# A nanobody at the surface of a HicA toxin

Our target is a HicA family toxin from a type II toxin-antitoxin system in a Chloroflexota bacterium. The site spans a set of strands, a neighboring helical stretch and nearby loops, and it is rich in arginine.

The target's sequence: MDQPIRYRALLELVPHYGVFEDPRRGKGSERLWIRQLPDGSKRSIPVTCHHTGDVVGVGLVKAIRRRLLLTEKDGVPDEEFYARK

The starting nanobody: QVQLVESGGGLVQPGGSLRLSCAASGFTFDDFTMGWYRQAPGKQRELVARFITDVEPSYADSVKGRFTISGDNAKNTVYLQMNSLKPEDTAVYYCNALPTVTSADSDDYDYWGQGTQVTVSS

Numbering runs sequentially along each chain, without an antibody scheme. Every structure here is computed, as is every judgment that binding rises, falls or holds steady.

At the start, the binder's CDR3 loop pairs its backbone with the target strand at Lys42 and Ser44. CDR1 meets the target's Arg67, and CDR2 reaches its Glu30, Pro46, Gly59 and Leu60. Edits are always to the binder, and each variant is compared with its parent, the best design so far.

## Around the target's Pro46 and Arg67

With isoleucine 52 to lysine and tyrosine 109 to phenylalanine, the binder is predicted to hold the target less firmly. In the parent, Ile52 grazes the target's Leu60, Ala63 and Arg67, while Tyr109 brushes its Asp22, Arg24 and Arg25. The variant has no reliable pose. A positive charge near Arg67 could be the trouble, as could the missing hydroxyl, and we cannot separate them. We keep the parent.

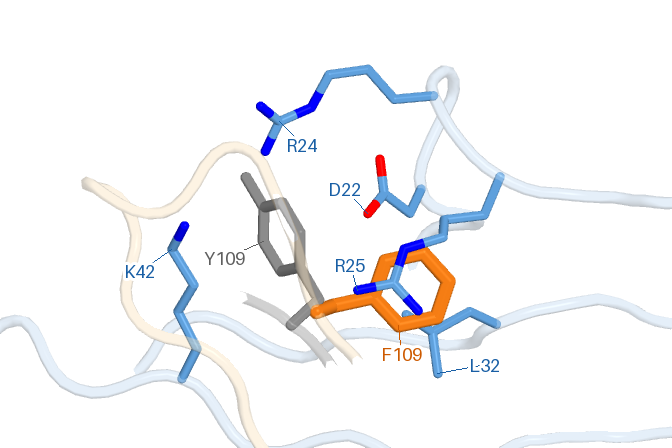
Tyrosine 109 to phenylalanine, laid onto the parent's pose near the target's Asp22, Arg24 and Arg25, with the old side chain gray, the new one orange and target residues blue. Only one of the repeated predictions is pictured each time, with dashes for its possible hydrogen bonds; the text follows the consensus of the predictions, so the two can differ.

Threonine 33 to lysine destabilizes the modelled complex. The parent's threonine rests on the target's Pro46 and hydrogen-bonds to Arg67. With lysine, no trustworthy placement emerges. Plausibly a long, positive side chain is a poor fit in this spot beside an arginine.

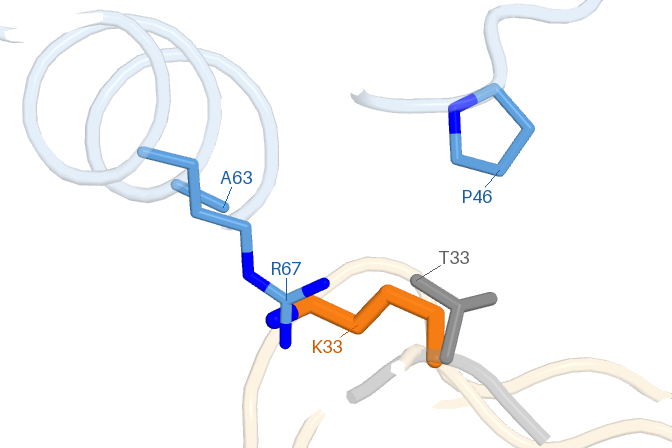
Threonine 33 to lysine, laid onto the parent's pose beside the target's Pro46, Ala63 and Arg67.

If we introduce phenylalanine 32 to tyrosine and arginine 50 to lysine, we see looser predicted binding. Phe32 bonds to the target's Arg67 through its backbone, while Arg50 forms a salt bridge with the target's Glu30 and lies against Pro46. Lysine keeps the charge but lacks arginine's reach and flat end group. That may matter, though with two edits and an uncertain pose it remains a guess. The starting design is still our parent.

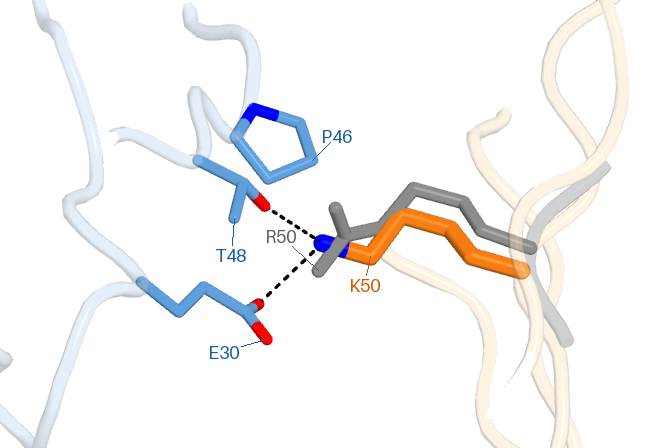
Arginine 50 to lysine, with the target's Glu30, Pro46 and Thr48.

## Along the target's strand and helix

With threonine 102 to valine, the binder is expected to hold the target more firmly. Both residues make a backbone hydrogen bond with the target's Lys42, but valine also packs against Lys42 and Ser44. Swapping a hydroxyl for a methyl probably suits the hydrocarbon stem of that lysine. Elsewhere, the binder's Asp107 settles against Arg24, while Val101 leaves Arg43 and Ala104 loses its backbone bond to Gly40. This variant becomes the parent.

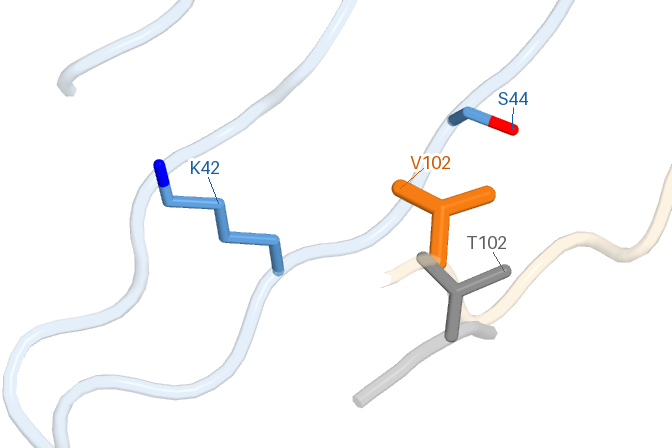
Threonine 102 to valine, beside the target's Lys42 and Ser44.

Together, aspartate 30 to valine, threonine 100 to valine and aspartate 110 to glutamine destabilize the computed complex. Position 30 gives up its faint touch on the target's Arg67. Position 100 keeps Ser44 and Arg67 but no longer packs on Arg43. At 110, a salt bridge with the target's Arg25 becomes a hydrogen bond and packing, and the binder's Phe32 also loses its bond to Arg67. Removing two negative charges opposite so many arginines is a likely cost, although no edit is tested alone.

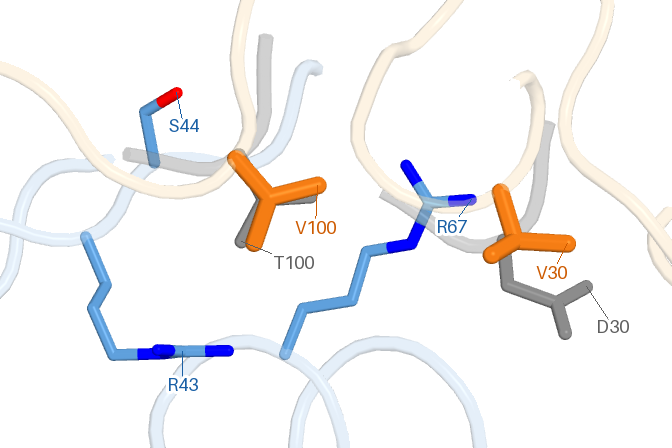
Threonine 100 to valine and aspartate 30 to valine, with the target's Arg43, Ser44 and Arg67.

Introduce valine 55 to isoleucine, and predicted binding loosens. Valine sits on Gly59 and Leu60 of the target's helix, whereas isoleucine sits on Gly59 and Ala63. The binder's Thr53 gains a backbone bond to Arg66, but that does not compensate. The helix may leave little room for an extra carbon.

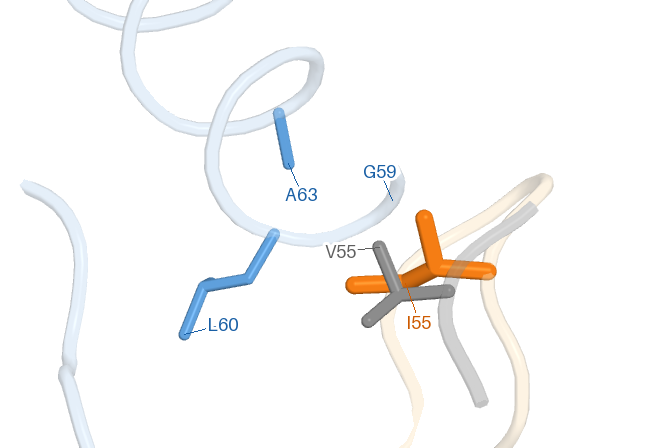
Valine 55 to isoleucine, against the target's Gly59, Leu60 and Ala63.

With threonine 53 to glycine, threonine 100 to tyrosine and alanine 104 to leucine, the modelled hold is far weaker. In the parent, Thr53 skims the target's Arg66 and Arg67, and Ala104 packs on Lys42. Thr100 pairs with Ser44 and touches both Arg43 and Arg67. No dependable pose remains. Bulky side chains might disrupt the strand pairing, and glycine might slacken CDR2, but we cannot apportion the blame.

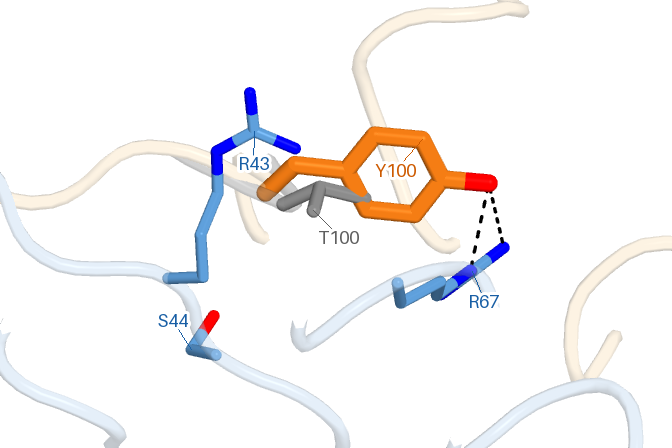
Threonine 100 to tyrosine, among the target's Arg43, Ser44 and Arg67.

The pair phenylalanine 29 to leucine and valine 102 to isoleucine is predicted to stabilize the complex. Position 29 only grazes the target's Arg67 before and after, though the neighboring Asp30 gains a backbone bond to it. Ile102 keeps valine's contacts and extends to the target's Ile34. More hydrophobic contact is an appealing explanation, but an adjustment of CDR1 could contribute too. Both edits go into the new parent.

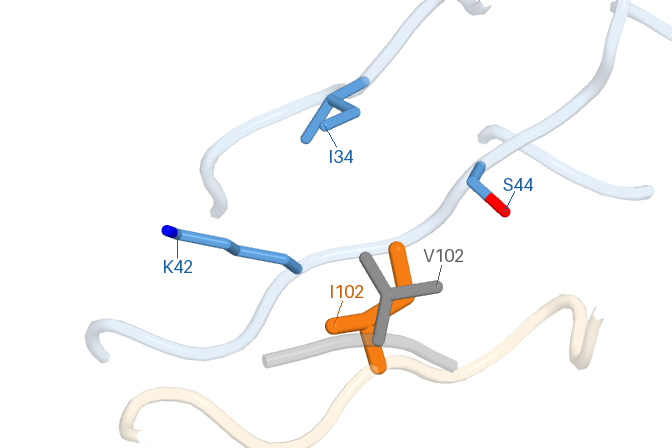
Valine 102 to isoleucine, with the target's Ile34, Lys42 and Ser44.

## The target's arginine loop and the neighboring surfaces

If we make aspartate 107 to tyrosine and tyrosine 109 to aspartate, we expect looser binding. Asp107 has a salt bridge with the target's Arg24, and tyrosine replaces it with a backbone bond to Arg25 while still packing on Arg24. The parent's Tyr109 hydrogen-bonds to Asp22 and Arg24 and packs on Arg25 and Leu32, whereas aspartate there scarcely reaches Arg25. The overall composition is unchanged, so where the charge and the ring sit appears to matter.

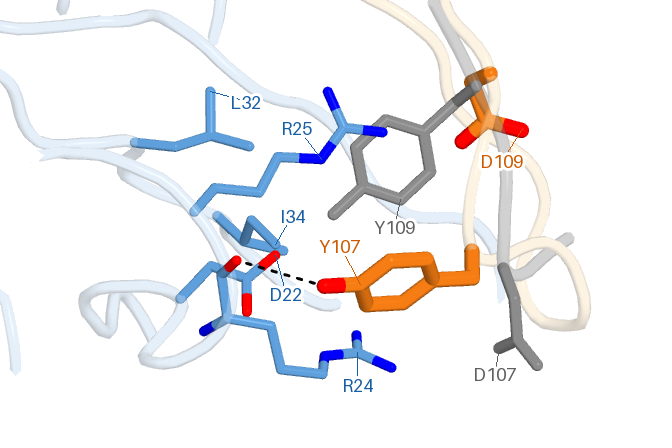
Tyrosine 109 to aspartate and aspartate 107 to tyrosine, near the target's Asp22, Arg24, Arg25 and Leu32.

With proline 99 to leucine, the binder's predicted grip weakens. Its backbone bond to the target's Ser44 survives, and Ala104 and Tyr109 gain packing on Gly40 and Arg24. But the binder's Asp30 and Phe32 both lose their bonds to Arg67, and Ile102 leaves Ile34. These distant losses suggest that proline's rigid ring helps set the shape of the loop.

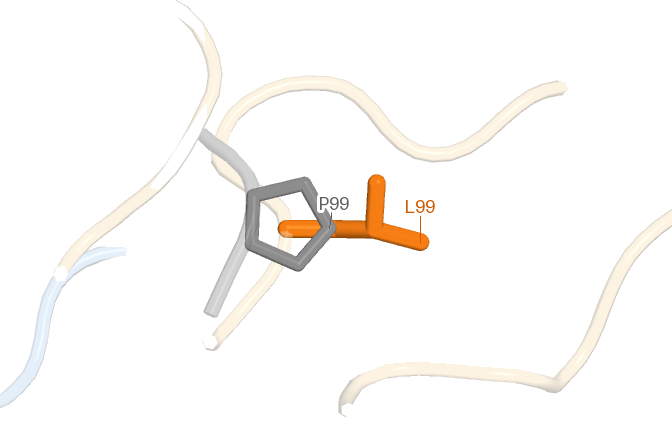
Proline 99 to leucine, with no target residue close enough to be drawn.

Valine 55 to alanine leaves the computed stability about unchanged. Valine's packing on the target's Gly59 and Leu60 fades to light touches on those residues and Ala63. Taken with the isoleucine result, this suggests that the position tolerates shrinking better than growing. The parent keeps its valine.

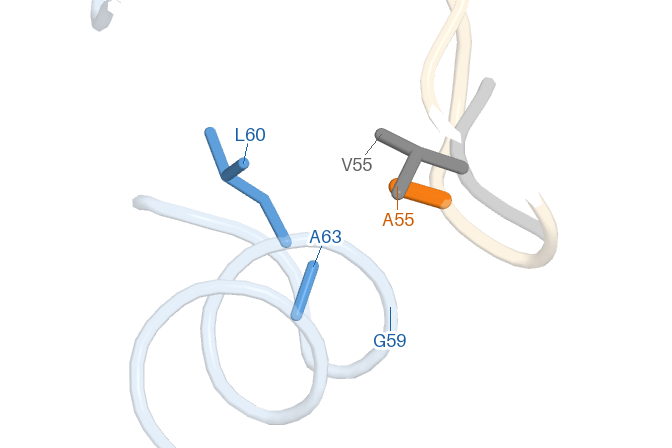
Valine 55 to alanine, facing the target's Gly59, Leu60 and Ala63.

## Across the target's Leu32, Pro46 and Lys42

If we introduce threonine 33 to alanine, leucine 98 to isoleucine and alanine 104 to proline, we see much tighter predicted binding. Ala33 stays on the target's Pro46 but gives up the hydrogen bond to Arg67. Ile98 packs on Leu32 as well as Pro46. Pro104 rests on Gly40 and Ser41, where alanine only skimmed Gly40 and Lys42.

The changes spread further. The binder's Tyr37 gains a bond to Arg25 and Ser58 meets Thr48, while its Arg50 comes near the like-charged Arg25. Ile102 loses Ile34, Asp107 loses its salt bridge, and Tyr109 loses its bond to Asp22. Closer packing and a stiffer loop may outweigh these costs, but the credit belongs to the three edits jointly. All are carried forward.

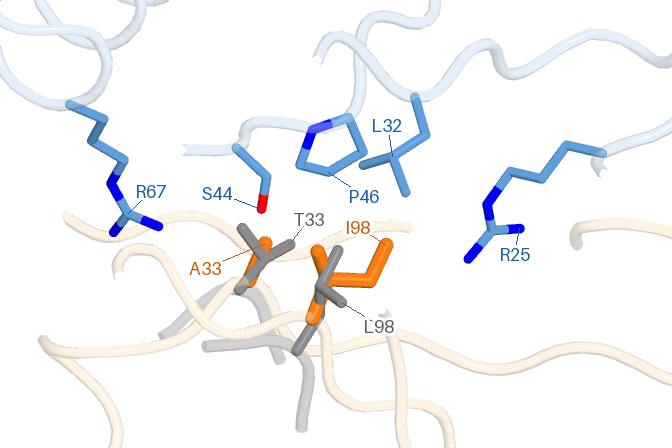
Leucine 98 to isoleucine and threonine 33 to alanine, with the target's Leu32, Pro46 and Arg67.

With isoleucine 52 to aspartate, isoleucine 98 to threonine and isoleucine 102 to valine, the binder is modelled to hold far less firmly. Position 52 trades packing on the target's Ile45 and Pro46 for a salt bridge with Arg67. Thr98 keeps its packing and adds a bond to Arg25, and Val102 keeps its contacts with Lys42. Meanwhile, the binder's Asp30 and Phe32 lose Arg67, and its Asp110 approaches the like-charged Asp22. The new polar contacts seem a poor exchange for hydrophobic coverage.

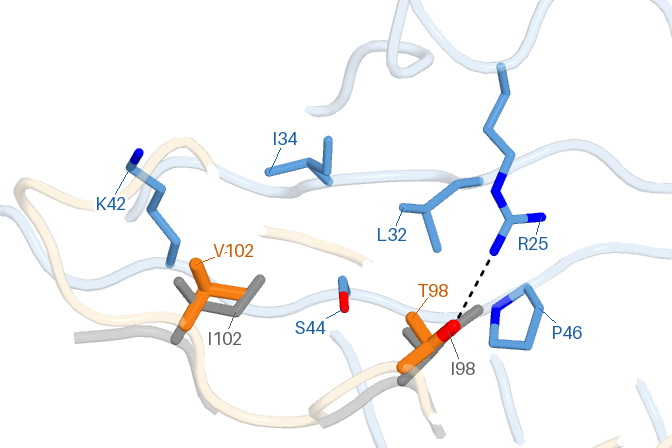
Isoleucine 98 to threonine and isoleucine 102 to valine, with the target's Arg25, Leu32, Lys42 and Pro46.

Isoleucine 52 to valine, isoleucine 98 to leucine and isoleucine 102 to threonine together sharply destabilize the predicted complex. Each looks mild, yet each sheds a contact with the target: Val52 loses Ile45, Leu98 loses Pro46, and Thr102 keeps only its backbone bond to Lys42. The binder's Tyr37 also lets go of Arg25, and Tyr109 of Asp22 and Leu32. Small packing losses probably add up.

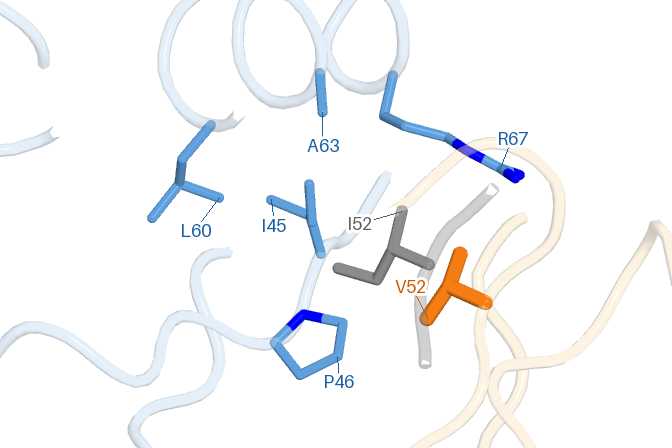
Isoleucine 52 to valine, near the target's Ile45, Pro46 and Arg67.

Make isoleucine 98 to aspartate, isoleucine 102 to glutamate and proline 104 to alanine, and the expected binding is far looser. The parent's residues cover the target's Leu32, Pro46, Lys42, Gly40 and Ser41, and the variant finds no convincing pose. Acids may look attractive against a basic target, but these would likely land on nonpolar surface, where shedding water is costly.

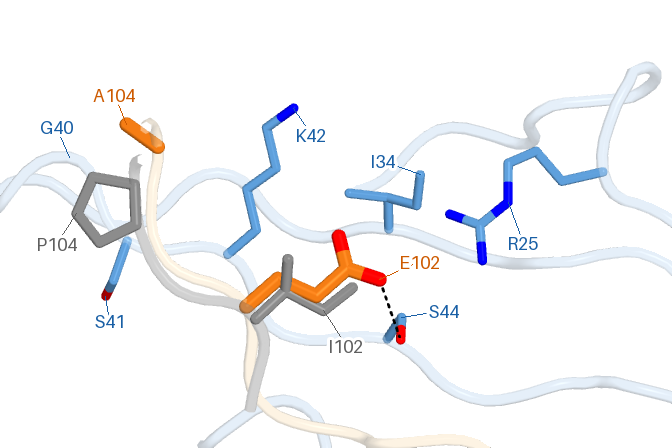
Isoleucine 102 to glutamate and proline 104 to alanine, along the target's Gly40, Ser41, Lys42 and Ser44.

With phenylalanine 32 to tryptophan, the binder is predicted to hold about as firmly. The bond to the target's Arg67 persists, and the binder's Ser58 adds a hydrogen bond to Thr48. Since position 32 binds through its backbone, the size of its ring may matter little. We keep phenylalanine.

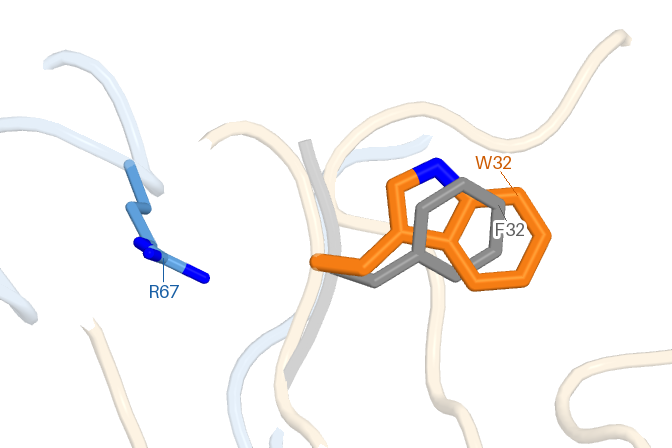
Phenylalanine 32 to tryptophan, beside the target's Arg67.

## The whole interface

The best design carries phenylalanine 29 to leucine, threonine 33 to alanine, leucine 98 to isoleucine, threonine 102 to isoleucine and alanine 104 to proline. It is predicted to bind far better than the start, with a confidently modelled interface.

Its sequence: QVQLVESGGGLVQPGGSLRLSCAASGFTLDDFAMGWYRQAPGKQRELVARFITDVEPSYADSVKGRFTISGDNAKNTVYLQMNSLKPEDTAVYYCNAIPTVISPDSDDYDYWGQGTQVTVSS

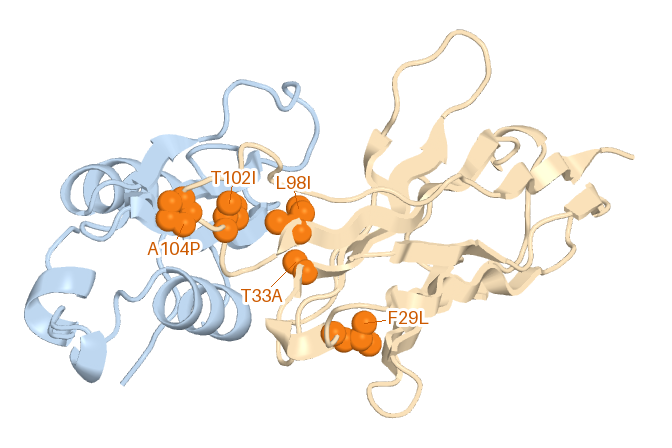
The whole final complex, with the target pale blue, the binder pale orange and the side chains that differ from the start as orange spheres.

So what does this target want? The predictions favor a CDR3 that pairs its backbone with the target's Lys42 and Ser44, with proline at binder position 99 and a branched hydrophobic side chain at 102. They favor isoleucines at 52 and 98 over the target's Ile45, Pro46 and Leu32, a small residue at 33 and proline at 104, although those preferences come largely from combined edits.

Around that core, the favored design has Arg50 opposite the target's Glu30, Asp110 opposite Arg25, Tyr109 spread over the surface around Arg24 and Leu32, and CDR1 backbone bonds to Arg67. The predictions argue against lysine at 33, enlarging valine 55, and sets of edits that crowd position 100 or put charges at 52, 98 and 102. Even on this arginine-rich target, they favor covering the nonpolar patches and leaving the charges to the rim.